The target is a DUF4258 domain-containing protein from Alcaligenaceae.

Target sequence: MSDATMLRIIRQLAQDSCNVFVTSHAKKRMKQRRITLMQVLSCLRRGAIAERAHQDINGDWKCTMLYRWAGDEVSVAAALHRDNDGEWIAVVTVF

Starting nanobody, numbered sequentially along its chain: QGQLVESGGGLVQPGGSLRLSCADAGDGFINARVAWYRQAPGKERELVARINDFGSAKYADFVKGRFTISRDNAKSTLYLQMNSLKPEDTAMYYCARLVYSGSFRYYWGQGTRVTVSA

All structures and changes in binding described here are computed predictions, and none has been confirmed by measurement.

## Variant 1: Y100L and G102Y

Both mutations lie in the binder's CDR3 loop. Y100 rests against target F21, T23, A79, A90 and V92 and hydrogen-bonds to K62, while binder G102 only grazes the surface. The predicted effect on affinity is detrimental, so the starting nanobody remains the parent sequence.

L100 reaches only target T23, and Y102 adds little. Leucine probably cannot span the surface that the aromatic ring covers.

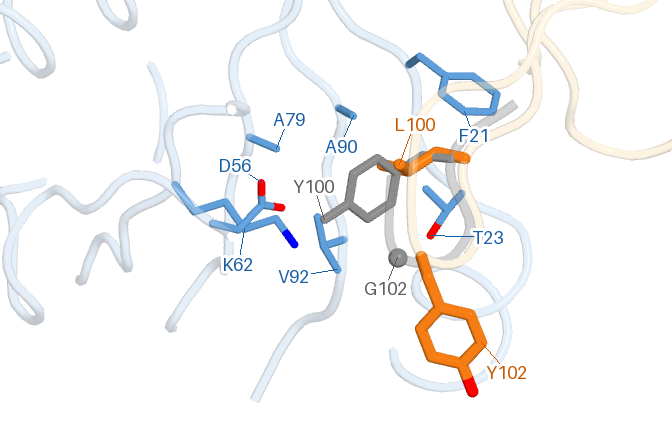
Y100L and G102Y, with old side chains in gray, new ones in orange, and target residues including F21, T23 and K62 in blue. Dashes in these pictures mark polar contacts in a single prediction; a bond that most other predictions lack is treated as absent in the text.

## Variant 2: F54V and Y106T

F54 in CDR2 touches target S17, V20 and L37. Y106 in CDR3 lies against target H81 and W88 and hydrogen-bonds to H81 and D83. In silico, the pair should lower affinity.

Neither replacement keeps a steady contact, suggesting that both are too short to stand in for the rings.

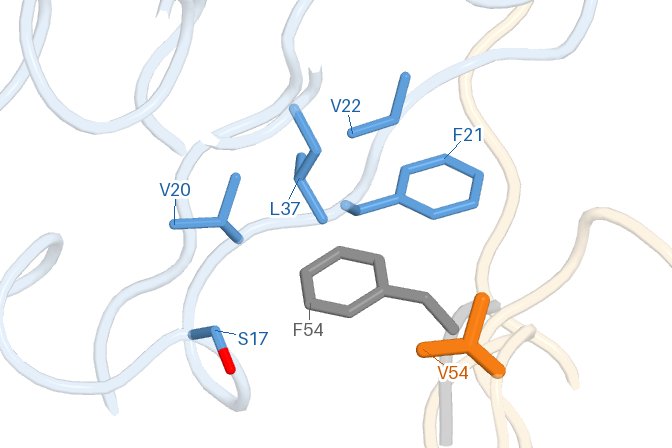
F54V beside target S17, V20 and L37.

## Variant 3: D53A and L98H

D53 in CDR2 forms a salt bridge with target K27, hydrogen-bonds to the V22 backbone and touches F21. L98 in CDR3 meets target F21 and W88. This variant is predicted to be a weaker binder than the parent sequence.

A53 merely brushes target K27, and H98 retains only target W88. Losing the carboxylate's polar bonds is a plausible cost, though the histidine may contribute.

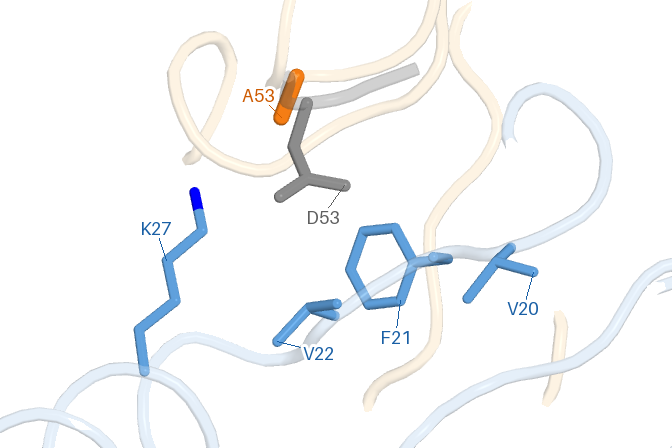
D53A beside target F21, V22 and K27.

## Variant 4: N52F and G102K

N52 in CDR2 hydrogen-bonds to the backbone of target S17 and V20, while G102 sits loosely near target D56, N58 and K62. In this variant, the binder's predicted hold is far weaker.

No reliable bound arrangement emerges, so the new contacts are unknown. Phenylalanine cannot make the amide's hydrogen bonds and may crowd the target backbone.

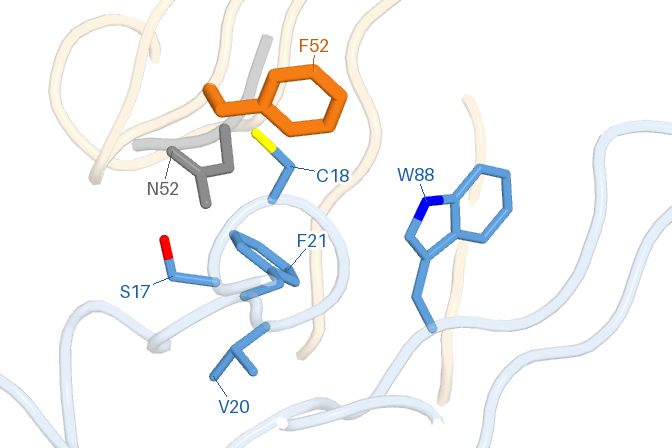
N52F with target S17, V20 and F21.

## Variant 5: S56N and Y100S

S56 in CDR2 hydrogen-bonds to target S17 and touches C18, and Y100 covers the nonpolar patch around target A79, A90 and V92. With these mutations, the binder is expected to grip far worse.

The complex cannot be modelled with confidence. Serine would probably leave that patch uncovered, although its effect is not separated from that of S56N.

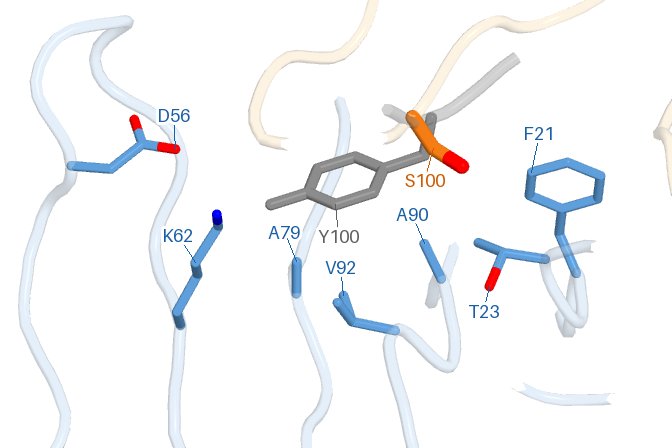
Y100S with target F21, A79, A90 and V92.

## Variant 6: K58V and L98D

K58 in CDR2 leans on target C18, and L98 on target F21 and W88. There is reason to expect that this pair makes binding much weaker.

The binder's placement is uncertain. One likely difficulty is burying a charged aspartate beside aromatic rings, where it would give up water with little in return.

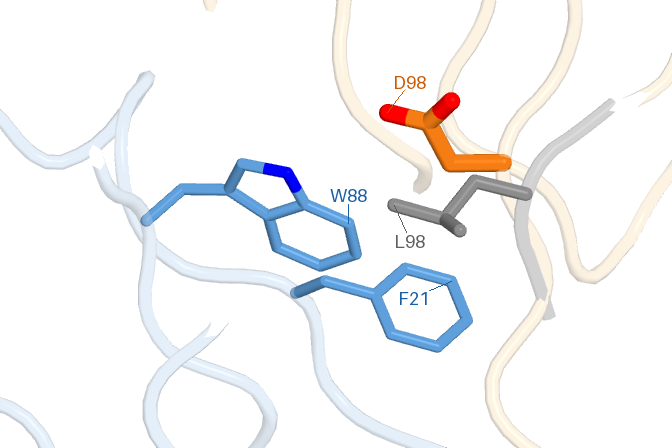
L98D with target F21 and W88.

## Variant 7: N52M and F104W

N52 bonds to the target backbone, while F104 in CDR3 nestles among target F21, D60, A79, L80, H81 and A90. The computed effect on affinity is strongly detrimental.

Again, there is no dependable structure to inspect. Methionine lacks the amide's bonding groups and tryptophan may be too large for its pocket, so either could be responsible.

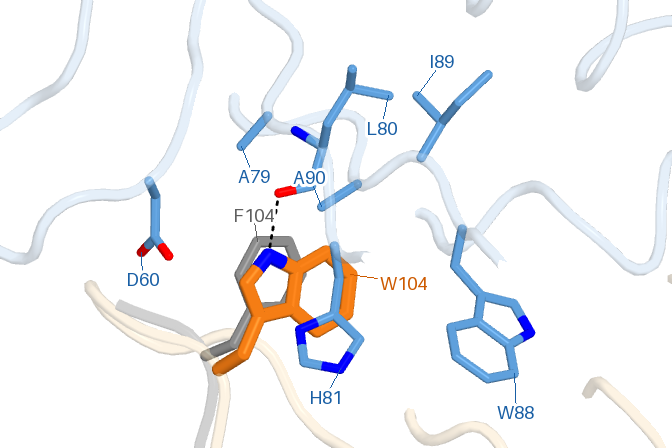
F104W with target D60, A79, H81 and A90.

## Variant 8: R33L and F104Y

R33 in CDR1 lies against target F21 and W88, and F104 fills the pocket by target A79 and A90. In silico, these mutations should raise affinity, and both enter the parent sequence.

L33 keeps the same aromatic neighbors without bringing a charge to them. Y104 stays in the pocket and adds hydrogen bonds to the backbone of target A79 and A90. Either change could explain the gain.

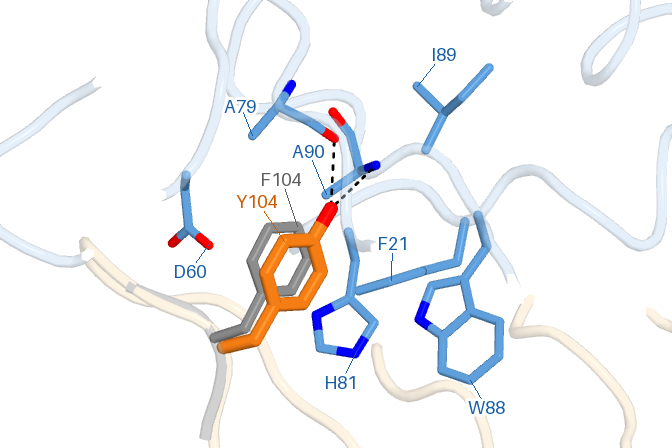
F104Y among target A79, H81, W88 and A90.

## Variant 9: A57Y and Y104M

A57 in CDR2 scarcely reaches target C18, whereas Y104 both fills its pocket and bonds to the target backbone. Built from the new parent sequence, this variant is predicted to be neither clearly stronger nor weaker, and is not carried forward.

Y57 remains peripheral. M104 loses the backbone bonds but fits against target F21, H81 and W88. New framework contacts with target N84 and D85 may help compensate.

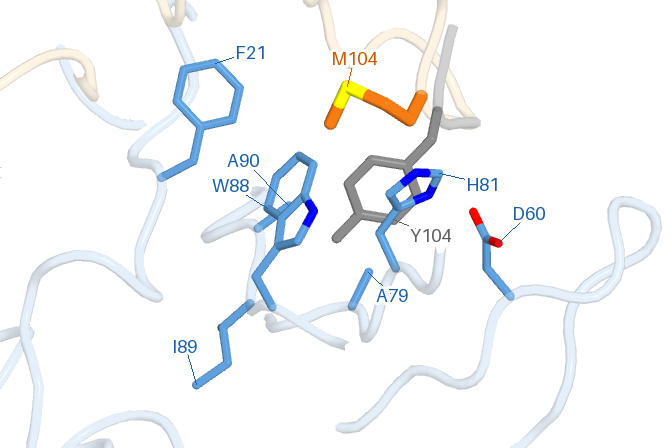
Y104M among target F21, H81 and W88.

## Variant 10: N52S and S103G

N52 bonds to the backbone of target S17 and V20, and S103 in CDR3 touches target N58. In this variant, the binder's modelled hold is much weaker.

S52 makes only glancing contacts, as does G103, and binder D53 loses its bond to target V22. Serine is polar but probably too short to replace asparagine, while glycine may also loosen CDR3.

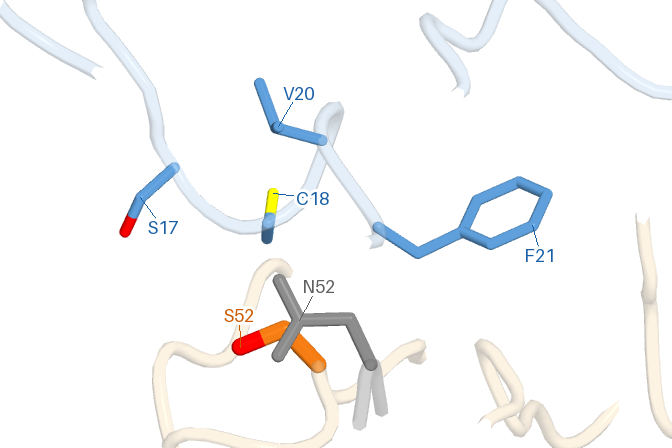
N52S beside target S17, C18 and V20.

## Variant 11: V34L and D53N

V34 in CDR1 has no stable target contact, while D53 sits against target F21 and V22 and pairs with K27. With these mutations, the binder is predicted to grip worse.

L34 likewise makes no lasting contact. N53 keeps the bond to the target V22 backbone but loses the salt bridge and the packing. Because asparagine is close to aspartate in shape, this suggests that the charge matters.

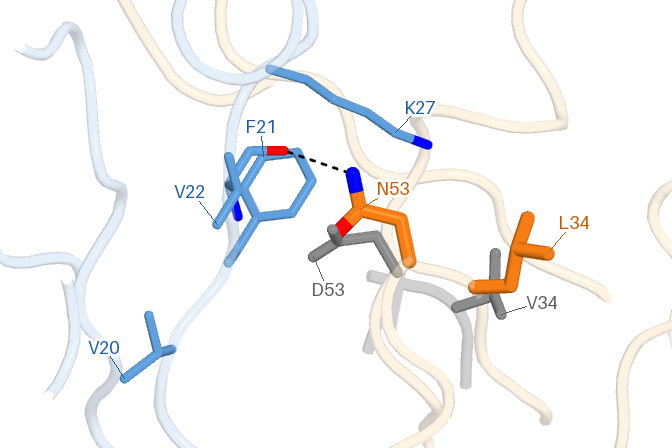
D53N and V34L with target F21, V22 and K27.

## Variant 12: S56M and Y100N

S56 contacts target S17 and C18, and Y100 spans target F21, T23, A79, A90 and V92 while bonding to K62. There is reason to expect far weaker binding from this pair.

M56 still touches both its neighbors, but N100 hardly meets the target. As with leucine and serine at this position, the missing ring is a likely cause.

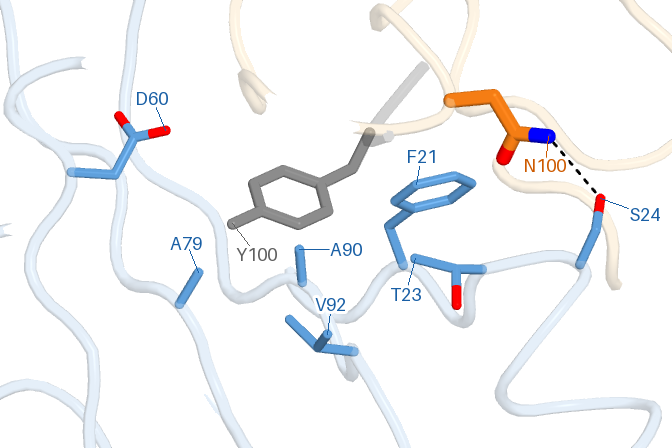
Y100N near target F21, T23, A90 and V92.

## Variant 13: S56A and L98I

S56 hydrogen-bonds to target S17 and touches C18, while L98 now rests only on target W88. In silico, the pair should raise affinity greatly, and both mutations join the parent sequence.

A56 keeps target C18 but gives up the hydrogen bond, and I98 keeps target W88. Nearby, binder R50 gains a bond to the target C18 backbone, and binder N52 settles against target F21. A subtle reseating may help, but the contacts do not readily explain so large a gain.

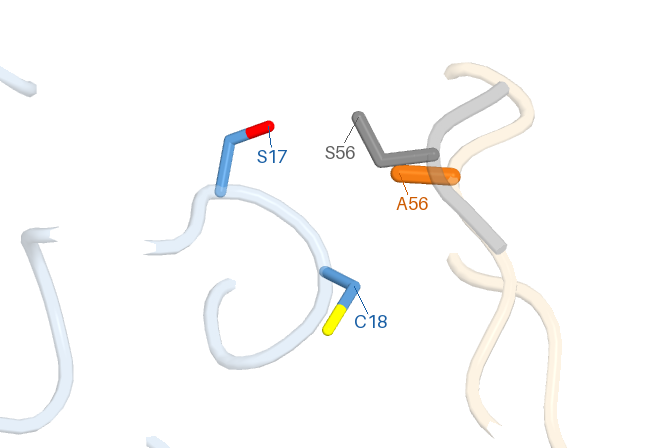
S56A beside target S17 and C18.

## Variant 14: L33V and I98V

Binder L33 and I98 both contact target W88, and L33 also meets target F21. Compared with the updated parent sequence, this variant is predicted to be by far the weaker binder.

The valines keep the same partners, although binder R50 loses its bond to target E87 and binder N52 leaves target F21. Removing a carbon from each side chain may loosen the fit even where contact persists.

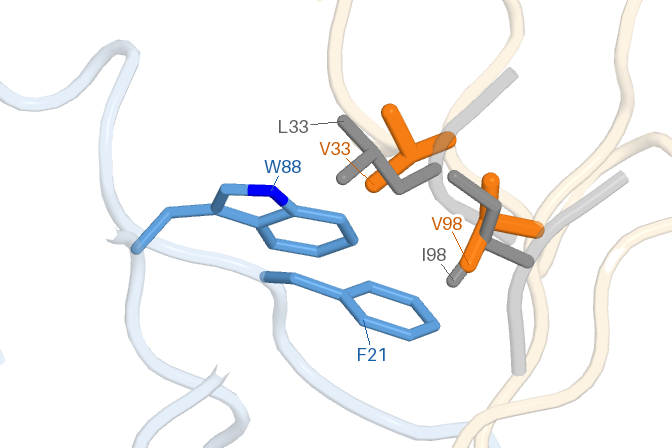
L33V and I98V beside target F21 and W88.

## Variant 15: A56T and Y104R

A56 touches target C18, and Y104 reaches the backbone of target A79 and A90. In this variant, the binder's hold is computed to be far weaker.

T56 preserves its contact. R104 forms a salt bridge with target D60 and bonds to N58 and H81, but abandons F21, A79, W88 and A90. The new polar bonds apparently fail to repay the cost of bringing a charge to this largely nonpolar pocket.

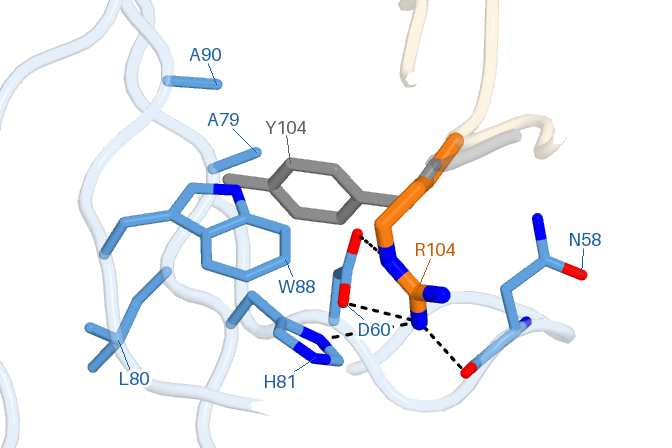
Y104R among target N58, D60, H81 and W88.

## Variant 16: A56S and K58R

Binder A56 and K58 both lie against target C18. With these mutations, the binder is expected to grip about the same, and the parent sequence is retained.

Both replacements keep that contact. Restoring serine at no evident cost hints that L98I mattered more in variant 13, although K58R could be masking a loss.

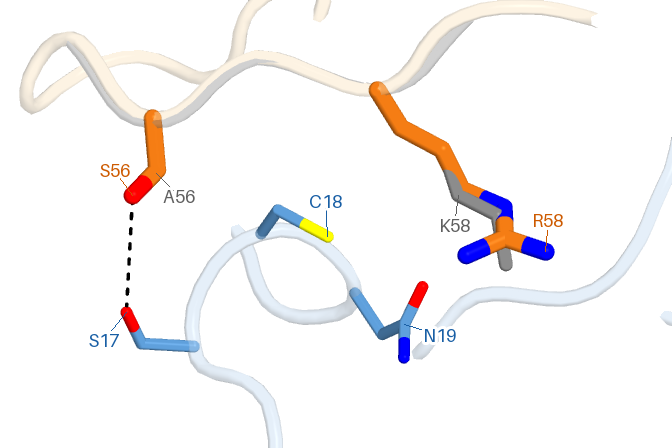
K58R and A56S beside target S17, C18 and N19.

## Variant 17: R50E and D53G

R50 in CDR2 hydrogen-bonds to target N19 and the backbone of C18 and E87, and lies against W88. Binder D53 engages target F21, V22 and K27. There is reason to expect that these mutations weaken binding severely.

No trustworthy binding geometry results. Glutamate cannot donate arginine's hydrogen bonds and glycine cannot form a salt bridge, so both polar anchors are probably lost.

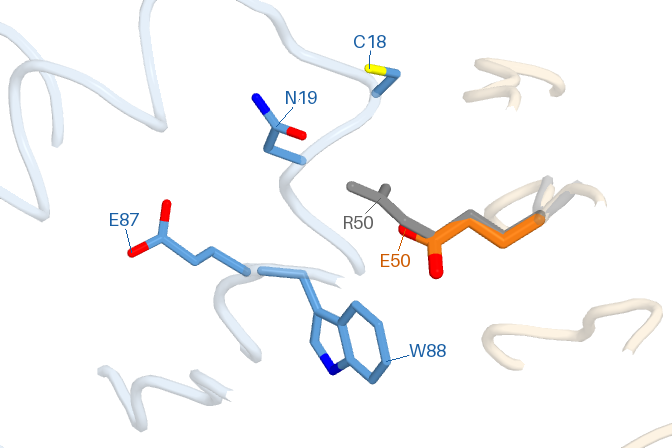
R50E, with the variant laid onto the pose of the parent sequence, near target C18, N19, E87 and W88.

## Variant 18: A56V and Y104N

A56 rests on target C18, and Y104 occupies the pocket lined by target A79, H81, W88 and A90. No appreciable effect on affinity is expected, and neither mutation is kept.

V56 also reaches target S17, while N104 touches and hydrogen-bonds to target H81 and W88. These contacts, with new framework bonds to target D85, may offset the lost ring.

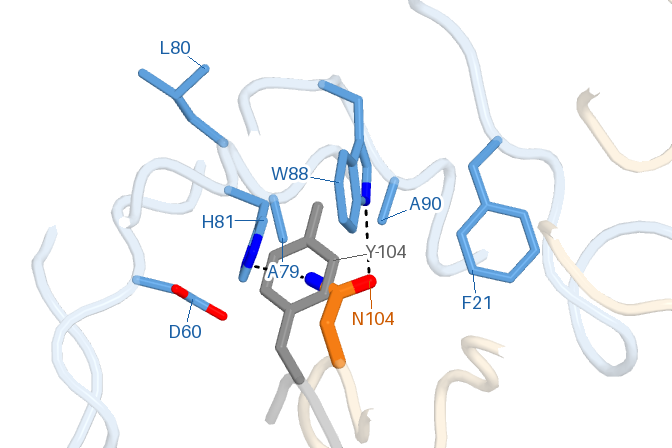
Y104N among target A79, H81, W88 and A90.

## Variant 19: L33V and R50K

L33 contacts target F21 and W88, and R50 bonds to target C18, N19 and E87. In silico, the pair should lower affinity, so the parent sequence stands.

V33 keeps its partners. K50 still bonds to target N19 but no longer to the C18 and E87 backbone, probably because a single amine cannot bridge sites as arginine's broad tip does. L33V, also present in variant 14, may share the cost.

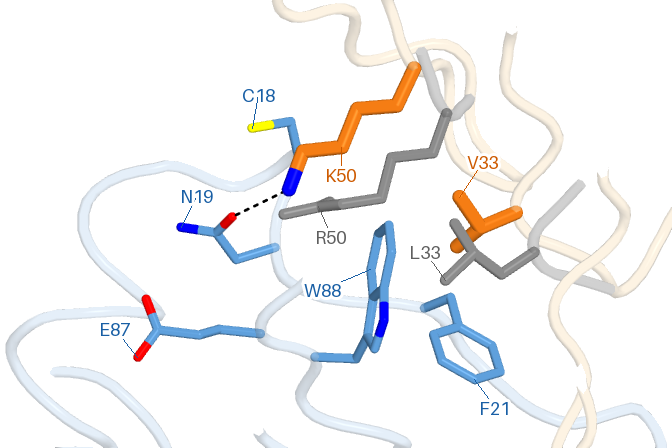
R50K and L33V with target C18, N19, F21, E87 and W88.

## The final design and what the target favors

The best design is variant 13, which carries R33L, S56A, L98I and F104Y and is predicted to bind far better than the starting nanobody.

Final sequence: QGQLVESGGGLVQPGGSLRLSCADAGDGFINALVAWYRQAPGKERELVARINDFGAAKYADFVKGRFTISRDNAKSTLYLQMNSLKPEDTAMYYCARIVYSGSYRYYWGQGTRVTVSA

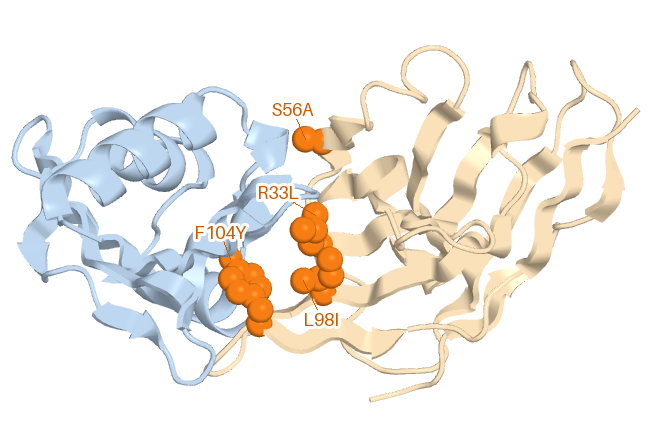
The final complex, with the target in pale blue, the binder in pale orange and side chains that differ from the start as orange spheres.

Because mutations come in pairs, preferences at single positions are inferences. The predictions favor nonpolar side chains of sufficient size around target F21 and W88, with leucine at binder position 33 and isoleucine at 98. They also favor keeping the binder's aromatic rings, most consistently Y100 over target A79, A90 and V92, and more tentatively F54 and Y106.

In CDR2, the favored polar anchors are R50 and N52, which bond to the target backbone, and D53, which pairs with target K27. Binder position 104 suits tyrosine, though methionine and asparagine are tolerated in the pairs tried, and position 56 accepts alanine, serine or valine. The predictions argue against replacing the polar anchors, shrinking Y100, shortening binder positions 33 and 98 together, or placing aspartate at 98 or arginine at 104.